The starting design was a 121-residue nanobody set against a CheY or CheY-like receiver domain from Parafilimonas.

Target sequence: MPAFDKVLFIDDDIITVKICERLIKLTDFAAEFVSCEDGSKAQTFLMKNTDNLPDLIFVDLNMSVMNGWEFIEWFNVWSETITKDIPVYIFSSSLYKEDYDRASSYKTAGFIIKPITVEHLSKITAKYAST

Starting nanobody, numbered sequentially rather than by an antibody scheme: EVQLVESGGGLVQPGGSLRLSCAASGSISNIRLTAWYRQAPGKGRELVAGINRRGLTLYADSVKGRFTISRDNAKNTLYLQMNSLRPEDTAVYYCAFYKKDPETGELEVYWGQGTLVTVSS

Computed backbone of the complex, before any changes:
Amino acid sequence: MPAFDKVLFIDDDIITVKICERLIKLTDFAAEFVSCEDGSKAQTFLMKNTDNLPDLIFVDLNMSVMNGWEFIEWFNVWSETITKDIPVYIFSSSLYKEDYDRASSYKTAGFIIKPITVEHLSKITAKYAST
Amino acid sequence: EVQLVESGGGLVQPGGSLRLSCAASGSISNIRLTAWYRQAPGKGRELVAGINRRGLTLYADSVKGRFTISRDNAKNTLYLQMNSLRPEDTAVYYCAFYKKDPETGELEVYWGQGTLVTVSS
Repeated sequence: MPAFDKVLFIDDDIITVKICERLIKLTDFAAEFVSCEDGSKAQTFLMKNTDNLPDLIFVDLNMSVMNGWEFIEWFNVWSETITKDIPVYIFSSSLYKEDYDRASSYKTAGFIIKPITVEHLSKITAKYAST
Repeated sequence: EVQLVESGGGLVQPGGSLRLSCAASGSISNIRLTAWYRQAPGKGRELVAGINRRGLTLYADSVKGRFTISRDNAKNTLYLQMNSLRPEDTAVYYCAFYKKDPETGELEVYWGQGTLVTVSS
């Protein structure tokens, strides 16, 4: 049985999204994999699906339409209108000290340096999922 | 219990400005978010602007650059400054306070009665 019901990946890189989807399926990490190509589409998806929200969100920082920081700022405020606590992981090819410092101003679950691995998924499962 | 009273609505011409106020009283500890919503005739209630405990703000795309949400914690009052008003901003405006029970985790939402804003030439 999957550890989670639904996960949302926000990333405009089609290759990265396909790699993530494959790993999610191979590890049985989630029953449903959803992706949005930018922060604006992710906002629309979340606001339209408040009765069926994801258990986890992974957001890339560098996107051309509503970057990852703009999404995190929006989500930090918007998520206070819902009961479900949804962890948000920053998902990036590289992280600089400035990114670390900026992230401290927001509620995030942590950072994942691309590519996502079985070890990343195992640690998340151990932290959040019930058996 | 939280009691909310909105004021500042009215009739204004396109391009005009209004400032809405929402005065809160009662048990106002543990408020996690204060927000303005609006409901136009025949439409659902939409989130217009919000400000959380850390001072982070959110705005609907349709009002960005024209509306400013602010809060006076000493007066327990939430404001919405509305500039460059358009006919599509015509709606009943509601303030909402989101309170989370620290023991149970239950989320309660308190609403005001609403204040009408009409933008018409």

Every structure and effect described here was predicted computationally, and no binding was measured.

The nanobody sat mainly on the target helix bearing W74, V77, W78, E80 and T81. In CDR1, R32 and L33 lay against target E80, with R32 forming a salt bridge. In CDR2, N52 hydrogen-bonded to target E80 and R54 to the backbone of target S105, while L56 met target Y106 and L58 covered target W74, V77 and W78. In CDR3, Y98 and L107 rested on target T81, and L107 also reached target I82 in the following loop. This design was the first running best.

## Trial 1

The nanobody received R54I, T57V, L58W and L107K. R54 had bonded to the target's S105 backbone, T57 had grazed its V77, L58 had covered its W74, V77 and W78, and L107 had met its T81 and I82. Predicted affinity decreased sharply, and the variant could not be placed reliably. A lost hydrogen bond, a crowding tryptophan or a charge on a nonpolar contact could each have contributed.

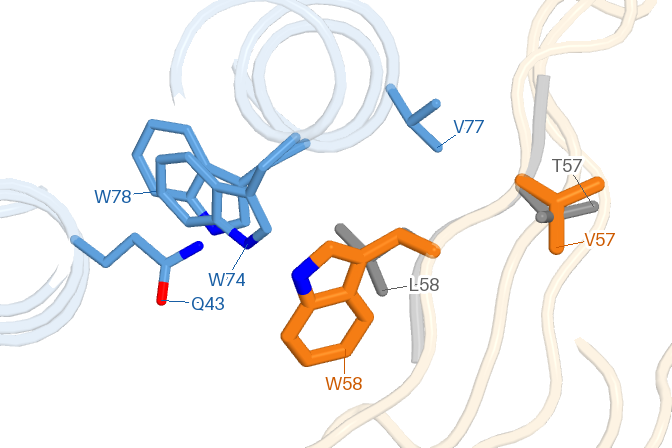
L58W and T57V, overlaid on the earlier pose near target Q43, W74, V77 and W78, with old side chains gray, new ones orange and target residues blue. The close-ups each come from a single predicted structure, whose polar contacts are dashed; a bond that most other predictions lack is treated as absent in the text.

## Trial 2

L58K alone changed the leucine lying on target W74, V77 and W78. The result was a much poorer predicted binder, with no dependable pose. Lysine's charged tip probably could not give up its water cheaply against this hydrophobic patch.

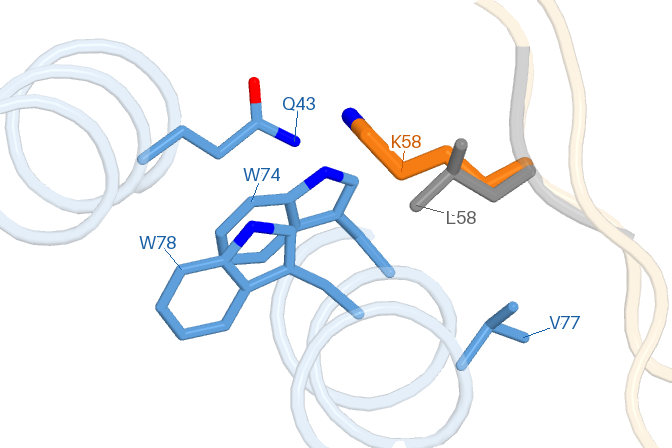
L58K, overlaid on the earlier pose beside target Q43, W74, V77 and W78.

## Trial 3

L33M and Y98L replaced side chains that touched target E80 and T81, respectively. The pair was predicted to be strongly deleterious, and its position on the target was uncertain. Both substitutions were hydrophobic, so shape may have mattered, though neither could be blamed individually.

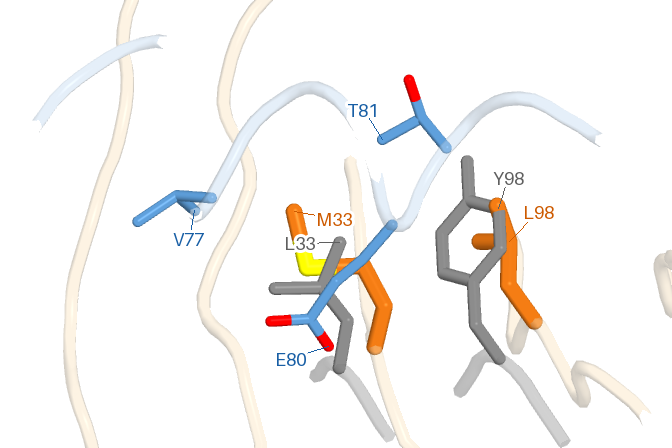
L33M and Y98L with target V77, E80 and T81.

## Trial 4

L58M altered the contact with target W74, V77 and W78. Predicted affinity increased, and this variant became the running best. M58 kept target W74 and V77 but no longer leaned on W78. Methionine is flexible and, unlike lysine, uncharged, so it may have fitted the patch more comfortably.

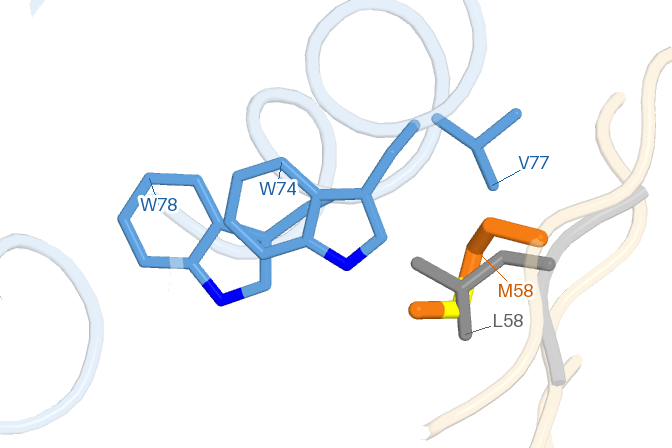
L58M against target W74, V77 and W78.

## Trial 5

L33N was paired with L56I. L33 had touched target E80, and L56 by now lay against target N76, V77 and Y106. These substitutions were predicted to impair binding severely, leaving no trustworthy arrangement. Either the polarity of asparagine or isoleucine's branching close to the backbone might have spoiled the fit.

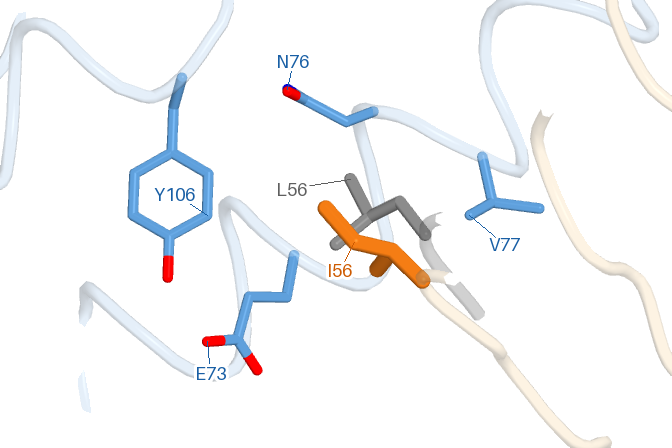
L56I near target E73, N76, V77 and Y106.

## Trial 6

Y98F removed the hydroxyl from the ring resting on target T81, while E103V changed a CDR3 residue with no lasting target contact. The combination was predicted to be beneficial, and both joined M58 in the running best. F98 still met target T81, and V103 stayed clear of the interface. Shedding a partly buried hydroxyl or a negative charge might have helped, but the contacts did not distinguish these explanations.

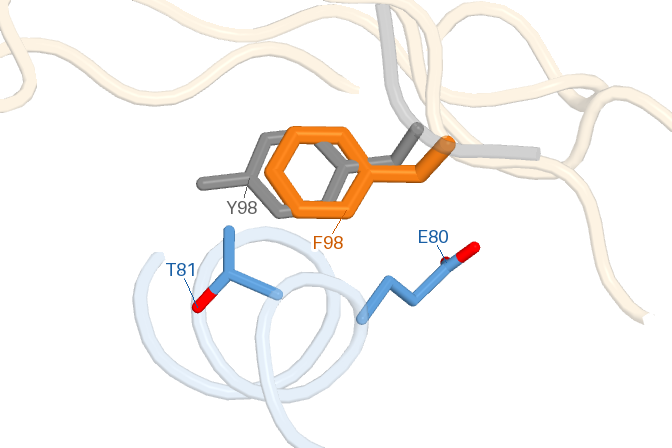
Y98F beside target E80 and T81.

## Trial 7

I28L, N30G and T34M in CDR1 came with K100R in CDR3, all at positions without persistent target contacts. Predicted affinity was essentially unchanged, so none was kept. R100 made a salt bridge to target E80 and a hydrogen bond to the target's I82 backbone. However, nanobody N52 lost its bond to target E80 and L56 left target N76, which may have offset the gains.

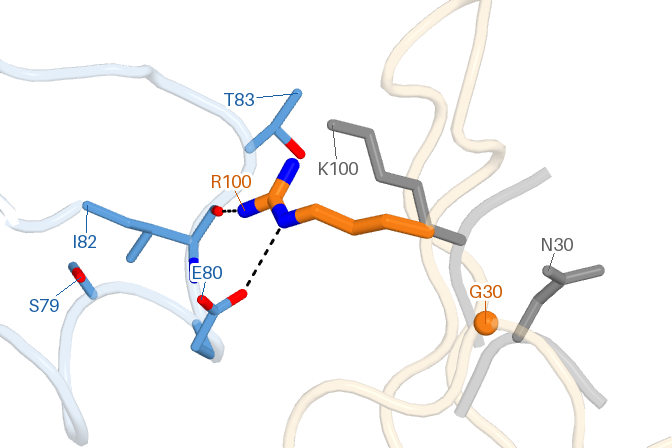
K100R and N30G, with target S79, E80, I82 and T83.

## Trial 8

The substitutions were R32L, L33F, I51T and T57V. R32 had formed a salt bridge with target E80, L33 had touched target E80 and T81, and I51 and T57 had brushed target V77, with T57 also near target E73. This was a far poorer predicted binder, without a credible pose. Losing the salt bridge was a plausible cause, as was crowding by phenylalanine.

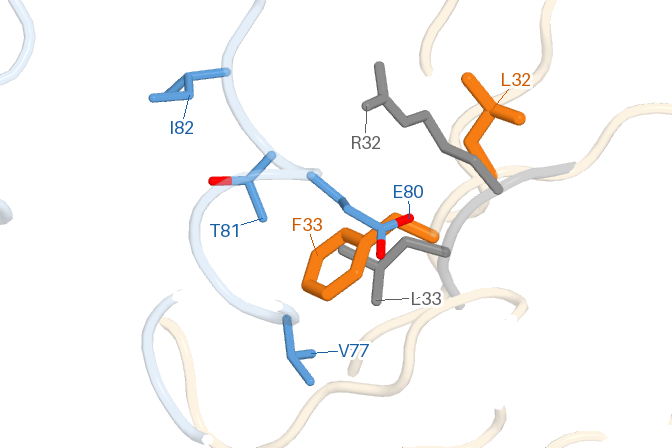
L33F and R32L, overlaid on the earlier pose near target V77, E80, T81 and I82.

## Trial 9

S29A changed a CDR1 serine that did not regularly touch the target. It was predicted to be neutral and was not retained. A29 also stayed out of contact. Nanobody R54 lost its bond to the target's S105 backbone, suggesting that this bond contributed little.

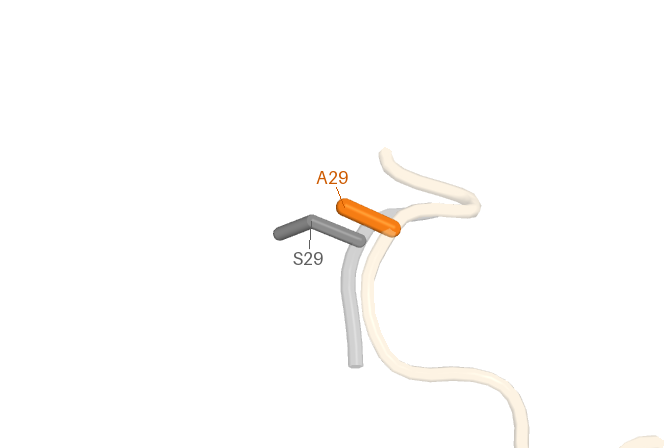
S29A, with no target residue close enough to draw.

## Trial 10

L33I, L56I, T57F and L107H were made together. On the target, L33 had met E80 and T81; L56 had met E73, N76, V77 and Y106; T57 had skimmed E73 and V77; and L107 had met T81, I82 and T83. Predicted affinity decreased steeply, and no convincing placement emerged. Reshaping so much of the contact surface probably disrupted the fit, but no single cause could be identified.

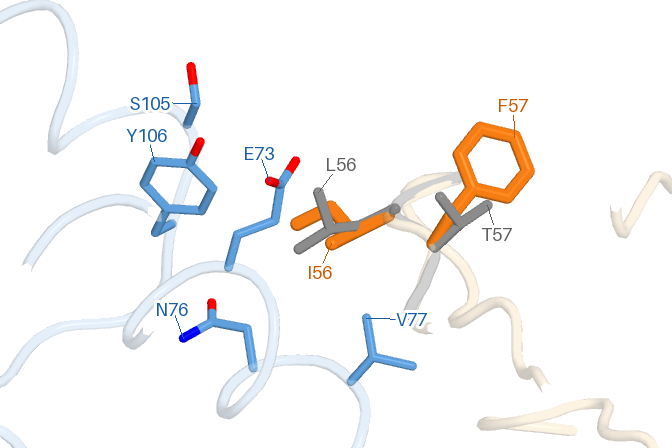
L56I and T57F, overlaid on the earlier pose near target E73, N76, V77, S105 and Y106.

## Trial 11

R32L, this time alone, replaced the arginine that lay against target E80 and paired with its charge. It was predicted to impair binding greatly. L32 only grazed target E80, nanobody L56 left target N76, and nanobody D61 gained a hydrogen bond to target S40. That new bond apparently could not replace the salt bridge, whose loss may also explain trial 8.

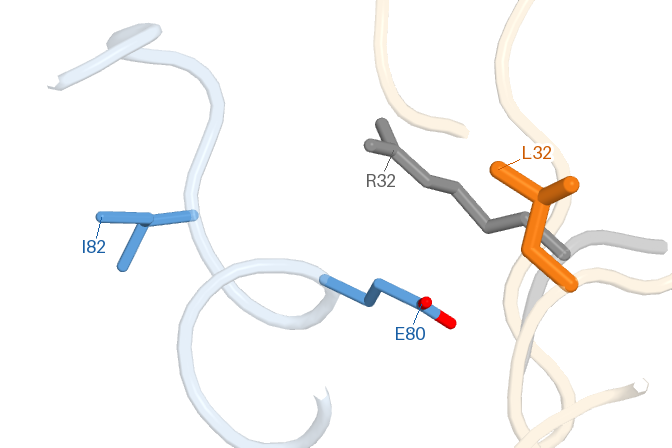
R32L beside target E80 and I82.

## Trial 12

R53S in CDR2 accompanied K100R, and neither original residue had a stable target contact. The variant was a comparable predicted binder, so the running best stood. S53 remained out of contact, while R100 formed a salt bridge with target E80 and bonded to the backbone of target I82 and T83. Nanobody N52 again lost its bond to target E80, so one interaction may have been traded for another.

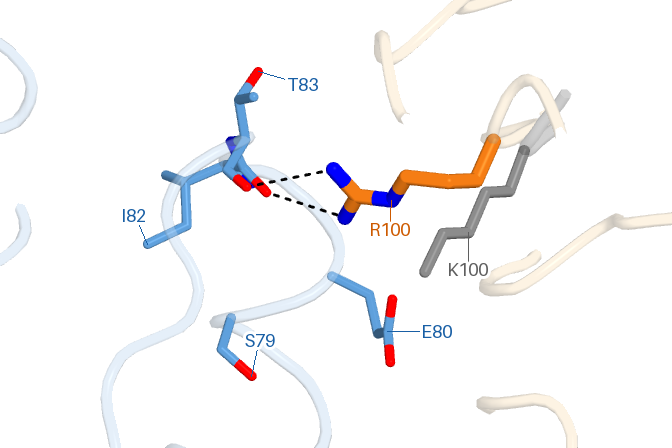
K100R with target S79, E80, I82 and T83.

## Trial 13

I28L and K99R were conservative substitutions at nanobody positions with no sustained target contact. They were predicted to leave binding about the same and were dropped. Neither new side chain engaged the target. Nanobody N52 lost its bond to target E80 even without R100, suggesting that this bond was dispensable.

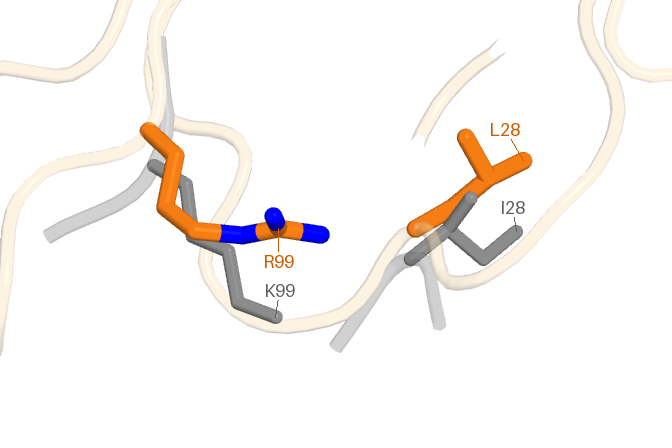
I28L and K99R, with no target residue near enough to show.

## Trial 14

CDR2 received N52Y, R54W, L56S and M58Q. N52 and R54 had hydrogen-bonded to target E80 and the target's S105 backbone, respectively. L56 had touched target E73, N76, V77 and Y106, and M58 had covered target W74 and V77. The set was predicted to be highly deleterious, with no reliable pose. Large rings replacing polar contacts and polar groups replacing hydrophobic ones could both have been costly.

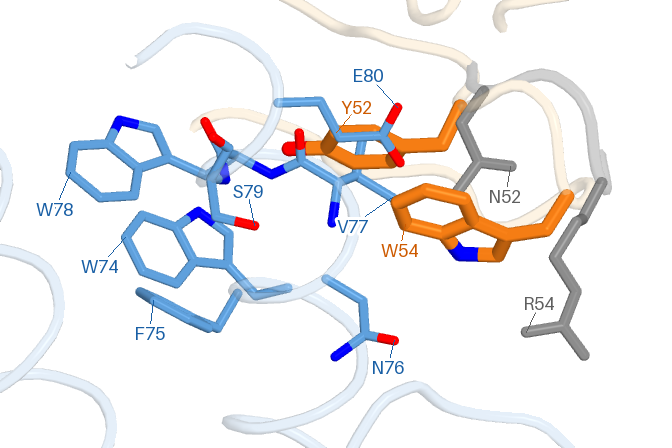
R54W and N52Y, overlaid on the earlier pose along target residues W74 through E80.

## Trial 15

T34K and E108T were combined with R53S and K100R, all at nanobody positions lacking consistent target contacts. The variant was a better predicted binder, and all four entered the running best. Only R100 engaged the target, through E80 and the I82 backbone. Nanobody N52 lost its bond to target E80, and L107 left target T81.

Since R53S with K100R had been neutral in trial 12, the difference pointed to T34K, E108T or both, at least in this combination. The contacts did not explain it, though a more positive charge might have suited the target's acidic E73 and E80.

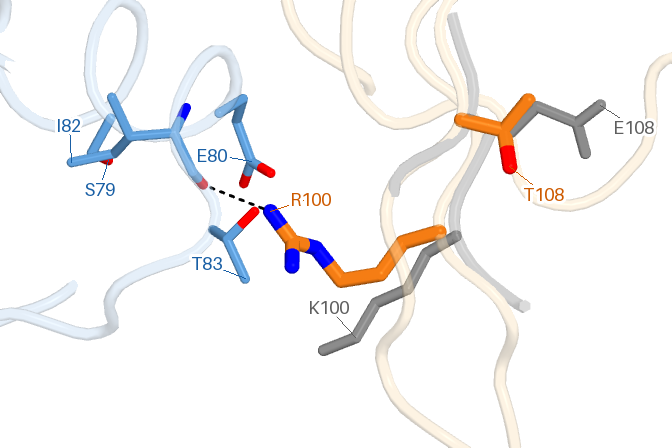
K100R and E108T, with target S79, E80, I82 and T83.

## Trial 16

N52V replaced an asparagine that now only brushed target N76 and V77. Predicted affinity decreased markedly, and the substitution was discarded. V52 and nanobody L56 both settled against target V77, and nanobody R54 gained a hydrogen bond to target N76. These added contacts did not account for the decline; perhaps the branched valine shifted CDR2 unfavorably.

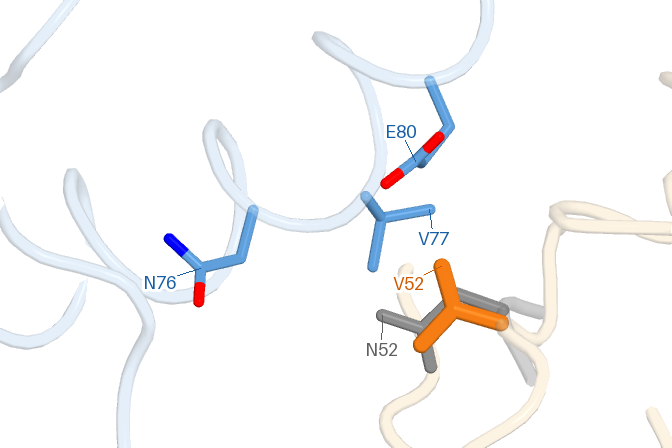
N52V near target N76, V77 and E80.

## The final design and what the target favors

The best design came from trial 15 and carried T34K, R53S, L58M, Y98F, K100R, E103V and E108T. It was a far better predicted binder than the start, although its modelled interface was only moderately certain.

Final sequence: EVQLVESGGGLVQPGGSLRLSCAASGSISNIRLKAWYRQAPGKGRELVAGINSRGLTMYADSVKGRFTISRDNAKNTLYLQMNSLRPEDTAVYYCAFFKRDPVTGELTVYWGQGTLVTVSS

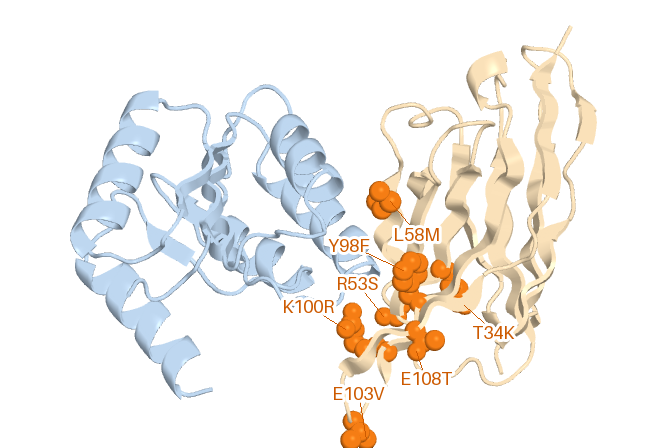
The whole final complex, with the target pale blue, the nanobody pale orange and side chains differing from the start shown as orange spheres.

The predictions favored positive charge facing target E80, above all from nanobody R32. R100 added a further salt bridge and reached the target's I82 backbone, but was never shown to help alone. Target W74 and V77 favored a flexible hydrophobic side chain at nanobody position 58, where methionine surpassed leucine.

The remaining contacts came from nonpolar nanobody residues: L33 on target E80, L56 on target Y106, F98 on target T81 and L107 on target I82. Every variant replacing one of those leucines fared much worse, though always alongside other substitutions, and position 98 did well only in variants that kept an aromatic ring.

The clearest things to avoid, according to the predictions, were removing the charge at nanobody position 32, placing lysine at 58, and exchanging the small polar N52 for valine, even when doing so added contacts.